The target, a phage head-tail adaptor from Liquorilactobacillus: MKTYQPYQLTKNCELGTIKSTTNKFTGVSLPGGFVKTKTAHYVPLKRTKAQKYSLLGTTLEHTIEIVIQHQDLTDIDVAHINGADYDIIDNSPDDSSEYITYDILTLKKIEKVGGKSG

The starting binder, a nanobody: QVQLVESGGGSVQAGGSLRLSCAASGRTDGIRFMAWFRQAPGKERENVAVIFMSGFSSYYAESVKGRFTISRDNAKNTVYLQMNSLKPEDTAVYYCAAVERLRGPGKGLQKPIYWGQGTQVTVSS

Folding the sequences together gives this model.
């Protein structure tokens, strides 16, 4: 069972959501930009496909996992990392650390317009 | 608490189209993403498509990419699955699901899943 020490969470990300915006002239609502709620320290988790249980099968392939310290994630749906936004697919405990509880977030990168290969 | 009601199922010839609807009611402002699943006779339930409520991003199983489109209305209460170029292999009961937003400090994060009762889709040769 791998455990994480605080000094291992050396990277920073922003946690928050994407807010819709409404064009006041047309009344049409569209997804807006990322709105930060908080900053979090994290470390990437190595691929653990054999350990990954996903109800969502192949639909959410090519995810990444990060480890963060346990914290309040109320109204947080998106992680912003190095200029990219990621949908938070899942949150699960990494292990049973009794003093420091860590969460594993499973992230799917949100592709911007024209982000296809080819 | 969220309740989900699917509609739009039916029988269609191969190559045809159907549009499924999933109406959500109750505390729908707490939904993180909605999804369509299907279960064919003798098979396990599988995810077909997902749509995230905050960013409108959508994702598809490889078996339906290019044929199925998941979408939502602006009020975020109804999600659709447009199914084109249907094949006999698409025959299944289709279920709508909703996953709650993360919340809660301290000991735990809640992520309950709500399921509809399903709607039958039958594609004949």
């Amino acid at each position: 069972m791998k455990t994480y020490q605080p000094y291992q969470l050396t990277k920073n990300c922003e946690l928050g959501t994407i807010k819709s915006t409404t064009n006041k002239f047309t009344g049409v609502s569209l997804p807006g930009g990322f709105v930060k709620t908080k900053t979090a320290h994290y470390v990437p988790l190595k691929r653990t496909k054999a350990q990954k249980y996903s109800l969502l099968g192949t639909t959410l392939e090519h995810t990444i996992e990060i480890v963060i310290q346990h914290q309040d994630l109320t109204d947080i749906d998106v992680a912003h990392i190095n200029g990219a936004d990621y949908d938070i697919i899942d949150n699960s405990p990494d292990d049973s650390s009794e003093y420091i509880t860590y969460d594993i977030l499973t992230l799917k990168k949100i592709e911007k317009v024209g982000g296809k290969s080819g | 608490q969220v309740q989900l009601v699917e509609s739009g199922g039916g029988s269609v010839q191969a190559g045809g189209s159907l549009r499924l609807s999933c109406a959500a009611s109750g505390r729908t402002d707490g939904i993180r993403f909605m999804a369509w699943f299907r279960q064919a006779p003798g098979k396990e339930r599988e995810n077909v498509a997902v749509i995230f409520m905050s960013g409108f991003s959508s994702y598809y199983a490889e078996s339906v990419k290019g044929r199925f489109t998941i979408s939502r209305d602006n009020a975020k209460n109804t999600v659709y699955l447009q199914m084109n170029s249907l094949k006999p292999e698409d025959t299944a009961v289709y279920y709508c699901a909703a996953v709650e937003r993360l919340r809660g400090p301290g000991k735990g994060l809640q992520k309950p899943i709500y399921w509809g009762q399903g709607t039958q889709v039958t594609v004949s040769s």

Residues are numbered sequentially along each chain, without an antibody numbering scheme. The site centers on the target's D87–N91 strand, which mixes acidic and hydrophobic side chains. From the binder's CDR2, F52 lies against target D87 and I89, while S57 and Y59 hydrogen-bond to D87. R32 in CDR1 bonds to the strand's backbone, and R101 in CDR3 forms salt bridges with target D75 and D77.

All structures and binding effects here are computed predictions, not measurements. Each candidate is built on, and compared with, the best design so far, called the template.

## Candidate 1

F33L/L102Y versus the template: a large predicted advantage to the template. Binder F33 in CDR1 normally rests on target L56, and L102 in CDR3 on target L73 and N91. One change removes a ring and the other adds one, but the candidate has no reliable pose to show which matters.

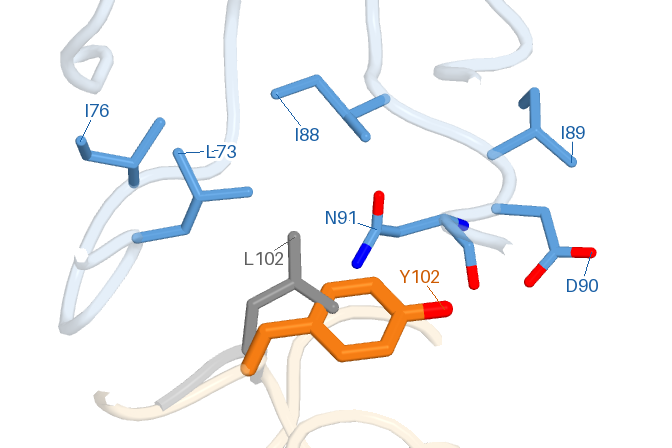
L102Y overlaid on the template's pose, with the old side chain gray, the new one orange, and target residues including L73 and N91 blue. These views use one predicted model apiece and draw its polar contacts as dashes; only those that persist from model to model count as bonds in the text.

## Candidate 2

With G55F/Y59Q/R103K, the nanobody is predicted to bind much worse. Binder G55 and R103 only graze the target, whereas Y59 contacts target L60 and K108 and bonds to D87. Losing that tyrosine is a plausible cost, although the new complex is too uncertain to interpret.

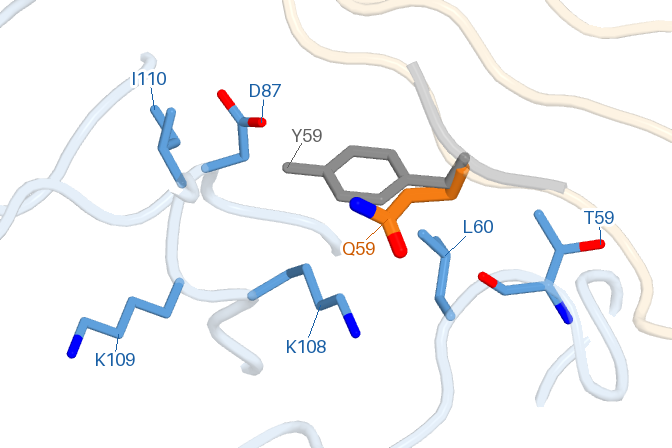
Y59Q overlaid on the template's pose, near target L60, D87 and K108.

## Candidate 3

Next comes S54D/G55D/L109Y, and predicted binding worsens sharply. Binder S54 sits against target D77, while L109 has no stable contact. No dependable pose emerges, but two new carboxylates near target D77 and D87 could be repelled.

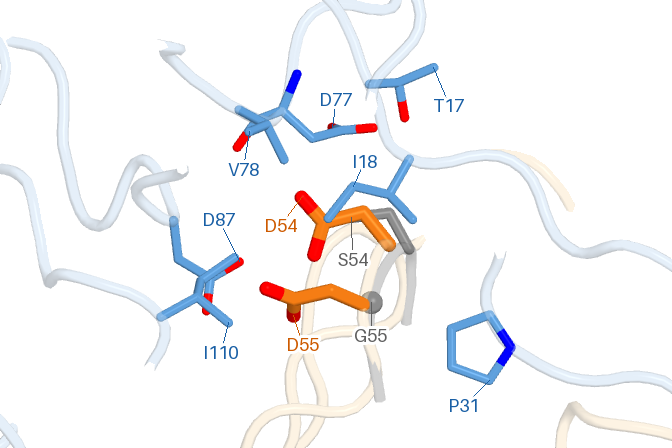
S54D/G55D overlaid on the template's pose, near target D77 and D87.

## Candidate 4

Modeled here is L102F/P105H, which appears to enhance binding. Leucine 102 touches target L73 and N91; phenylalanine instead lies along I88, D90 and N91. Proline 105 meets only target D72, whereas histidine spreads across H70, Q71 and D72 and hydrogen-bonds to H70. Its polar ring may suit this polar loop.

Elsewhere, binder F56 gains target S20 and binder N74 bonds to target S29, while some packing on target L56 and T59 is lost. Neither change is tested alone, and both enter the template.

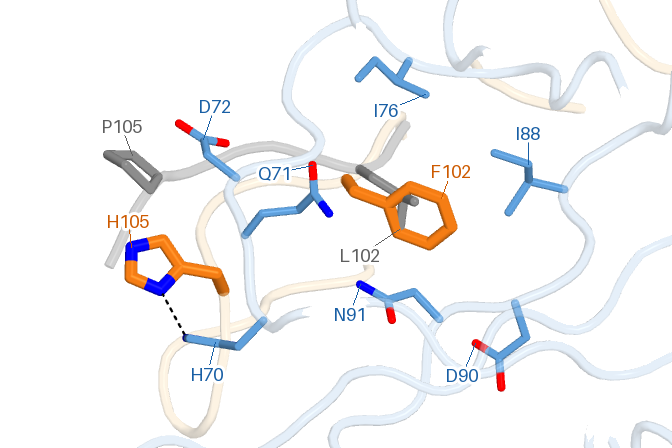
L102F/P105H beside target H70, Q71, D72, I88, D90 and N91.

## Candidate 5

Here F102G/R103H/I113A raises predicted binding. Binder position 102 gives up its ring's packing for a backbone-to-backbone hydrogen bond with target L73. H103 settles against target H70 and D72, where arginine had no lasting contact, and A113 loses isoleucine's contact with target L55.

The pose shifts, moving binder R32's hydrogen bonding from the backbone of target I88 and I89 to that of I76. Glycine's flexibility may let CDR3 fit the target loop more closely, though the credit cannot be divided. All three changes carry forward.

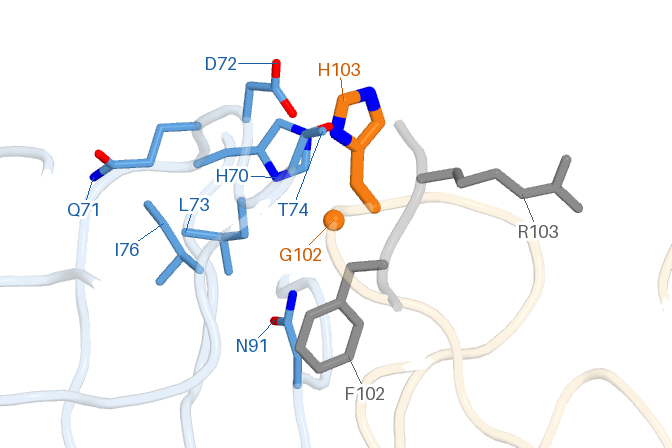
F102G/R103H beside target H70, D72 and L73.

## Candidate 6

F52I/Y59F/R101K against the new template: the prediction favors the template. Binder F52 spans target D87, I88 and I89, but isoleucine reaches only D87. F59 still touches target K108, yet lacks the hydroxyl that bonded to D87. In the shifted pose, K101 loses the salt bridges to target D75 and D77 despite keeping its charge. Even conservative changes can remove specific interactions.

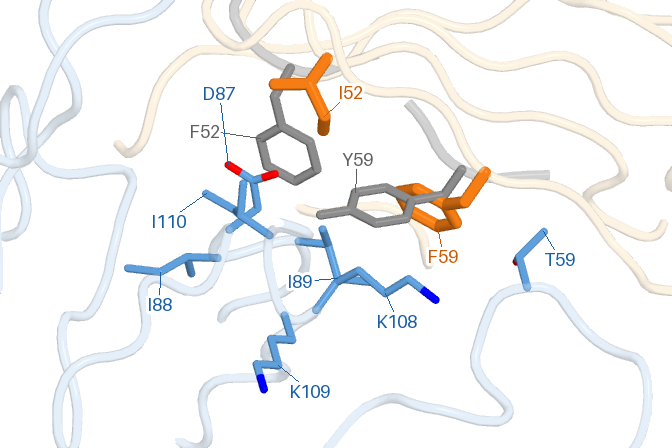
Y59F/F52I beside target D87, I89 and K108.

## Candidate 7

The R32Y/G55P candidate is expected to bind far worse. Tyrosine 32 hydrogen-bonds to target D87 and the D77 backbone, giving up arginine's contacts with I76 and I88. Proline 55 rests on target P31, but neighboring binder S54 loses its bond to target D77. Removing a positive charge from an acidic area, or stiffening CDR2, may outweigh the new contacts.

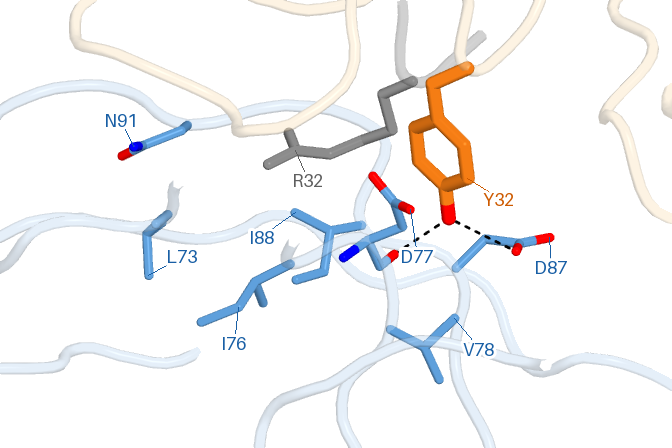
R32Y beside target I76, D77, D87 and I88.

## Candidate 8

For F52V/R101L/Q110W, computed binding worsens greatly. Valine 52 loses target I88 and I89, and leucine 101 exchanges two salt bridges for packing on target I88 and D90. Tryptophan 110 keeps glutamine's contacts with target L60 and D90, so the first two changes are the likelier causes.

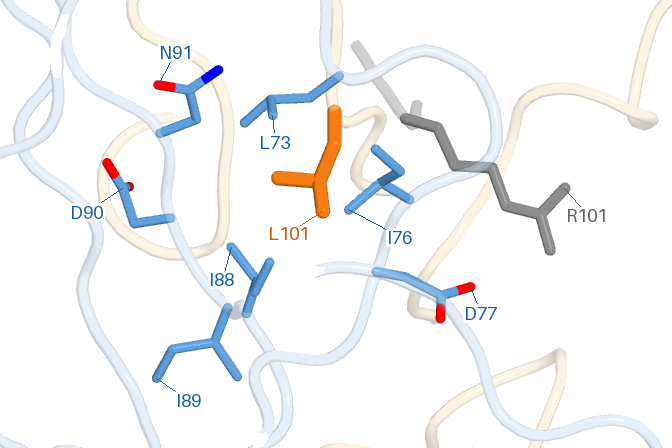
R101L beside target D77, I88 and D90.

## Candidate 9

In the model, F52L/R101F/G102L appears to impair binding. Leucine 52 retains only target D87. Phenylalanine 101 touches target D75 but cannot pair with its charge. Leucine 102 trades the backbone bond to target L73 for packing on I88 and D90. The added hydrophobic contact apparently does not repay these losses.

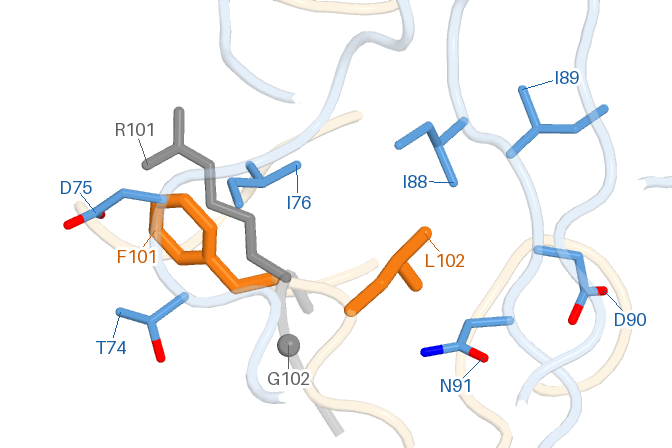
R101F/G102L beside target D75, I88 and D90.

## Candidate 10

Here F52P/S54Q/G55L lowers predicted binding steeply. Proline 52 scarcely reaches the strand that phenylalanine covered, and glutamine 54 loses serine's hydrogen bonds to target T17 and D77. Leucine 55 gains target I18, V78 and D87, but binder S57's bond to D87 disappears, suggesting that CDR2's fit is disturbed.

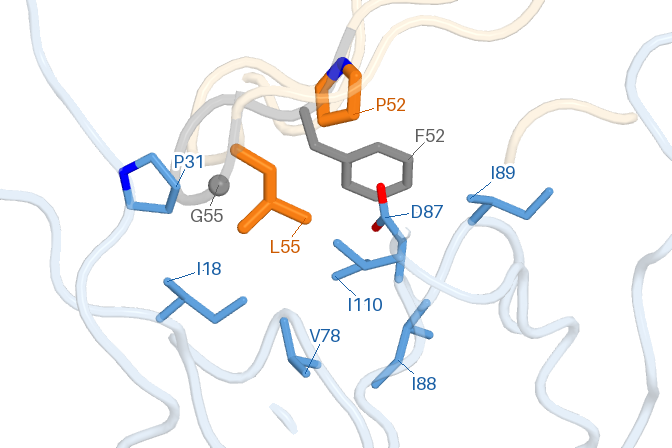
G55L/F52P beside target I18, V78, D87 and I89.

## Candidate 11

F52L/F56M versus the template: the template leads by a wide predicted margin. Binder F56 covers target S20, S29, L30 and P31, while methionine keeps only P31. Leucine 52 again misses target I88 and I89. Both replacements are hydrophobic, so the broad, flat shape of the rings probably matters.

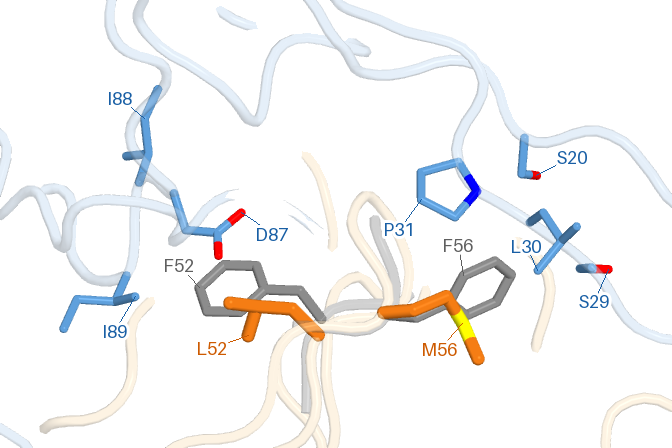
F56M/F52L beside target S20, S29, L30, P31 and D87.

## Candidate 12

With F52Y/F56L/L109I, the nanobody should bind much worse, according to the model. The pose shifts, and tyrosine 52 keeps target D87 and I89 but swaps I88 for K108. Leucine 56 leaves its patch for target I110.

In the template, binder L109 now lies against target L60 and I89, with its backbone bonded to I89 and D90. Isoleucine touches only target T59. Branching next to the backbone may hinder that pairing, though the other changes could also displace it.

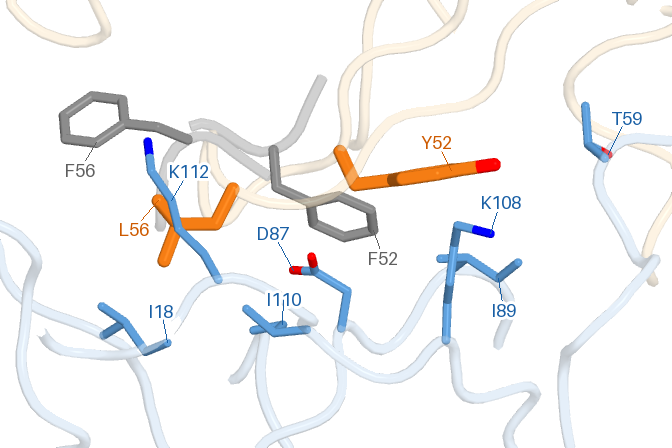
F52Y/F56L beside target D87, I89, K108 and I110.

## Candidate 13

Turning to F52K/S57H/R101F, predicted binding worsens greatly. In a shifted pose, lysine 52 forms salt bridges with target D77 and D87, while phenylalanine 101 leaves target D75 and D77 for I88 through N91. Histidine 57 preserves a bond to target D87, but binder G102 loses its bond to target L73. Charge and ring have roughly traded places, and they do not seem interchangeable.

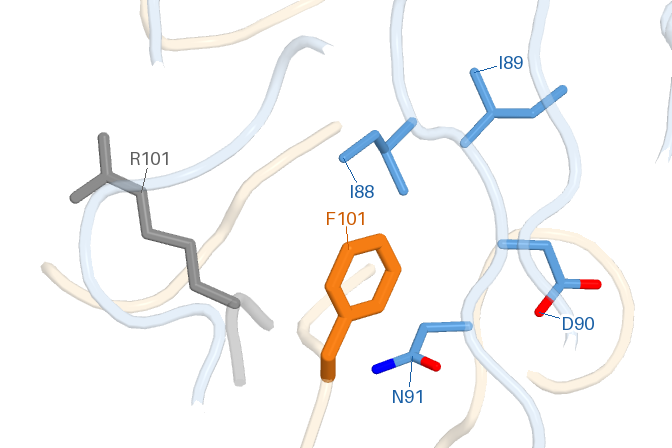
R101F near target I88 through N91, with the template overlaid on the new pose.

## Candidate 14

The modeled candidate is S54A/Y59N/L109Y, and it appears to impair binding severely. It removes the binder hydroxyls that bond to target T17, D77 and D87, and puts a bulkier residue where leucine fits against target L60 and I89. Without a trustworthy pose, these remain possible explanations only.

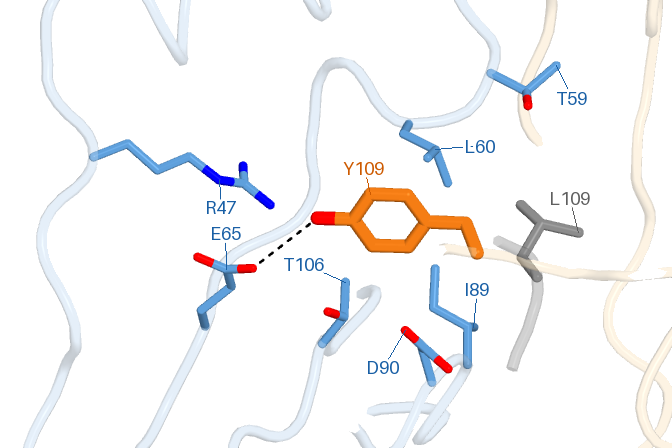
L109Y with target L60, I89 and D90.

## Candidate 15

Here V50M/Y59Q greatly lowers computed binding. Methionine 50 reaches target I89, which valine only brushed. Glutamine 59 keeps target K108 but loses D87, and as the pose shifts, binder R32 and S54 lose their bonds to target I76 and D77. Either the missing tyrosine or the longer methionine could be responsible.

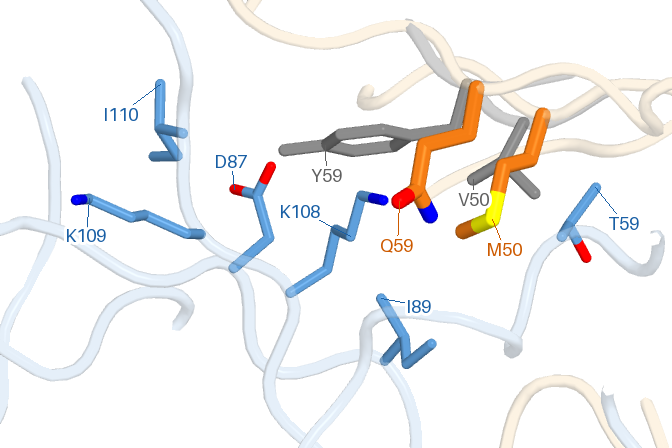
Y59Q/V50M beside target D87, I89 and K108.

## The resulting design

The best design is candidate 5, which carries L102G/R103H/P105H/I113A relative to the start and is predicted to bind far better: QVQLVESGGGSVQAGGSLRLSCAASGRTDGIRFMAWFRQAPGKERENVAVIFMSGFSSYYAESVKGRFTISRDNAKNTVYLQMNSLKPEDTAVYYCAAVERGHGHGKGLQKPAYWGQGTQVTVSS

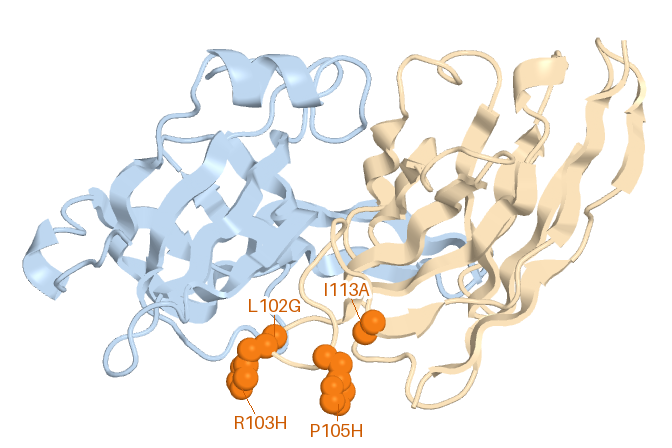
The final complex, with the target pale blue, the binder pale orange, and side chains that differ from the start as orange spheres.

The predictions favor a binder that covers the target's hydrophobic patches while supplying partners for its aspartates. In CDR2, that means phenylalanine at 52 over target D87–I89 and at 56 over target S20 and S29–P31. It also means hydroxyls: binder S54 for target T17 and D77, and binder S57 and Y59 for target D87. Arginines at binder 32 and 101 suit the acidic area around target D77.

In CDR3, the favored combination has a flexible G102 bonding to target L73 and a polar H103 ring against target H70 and D72. Binder K107, L109 and Q110 make backbone hydrogen bonds along target I89–N91, with the leucine also covering target L60.

The predictions disfavor adding acids at binder 54 and 55, replacing the CDR2 rings, or trading R101's salt bridges for hydrophobic contact. Because every candidate combines changes, these preferences for individual positions remain inferences.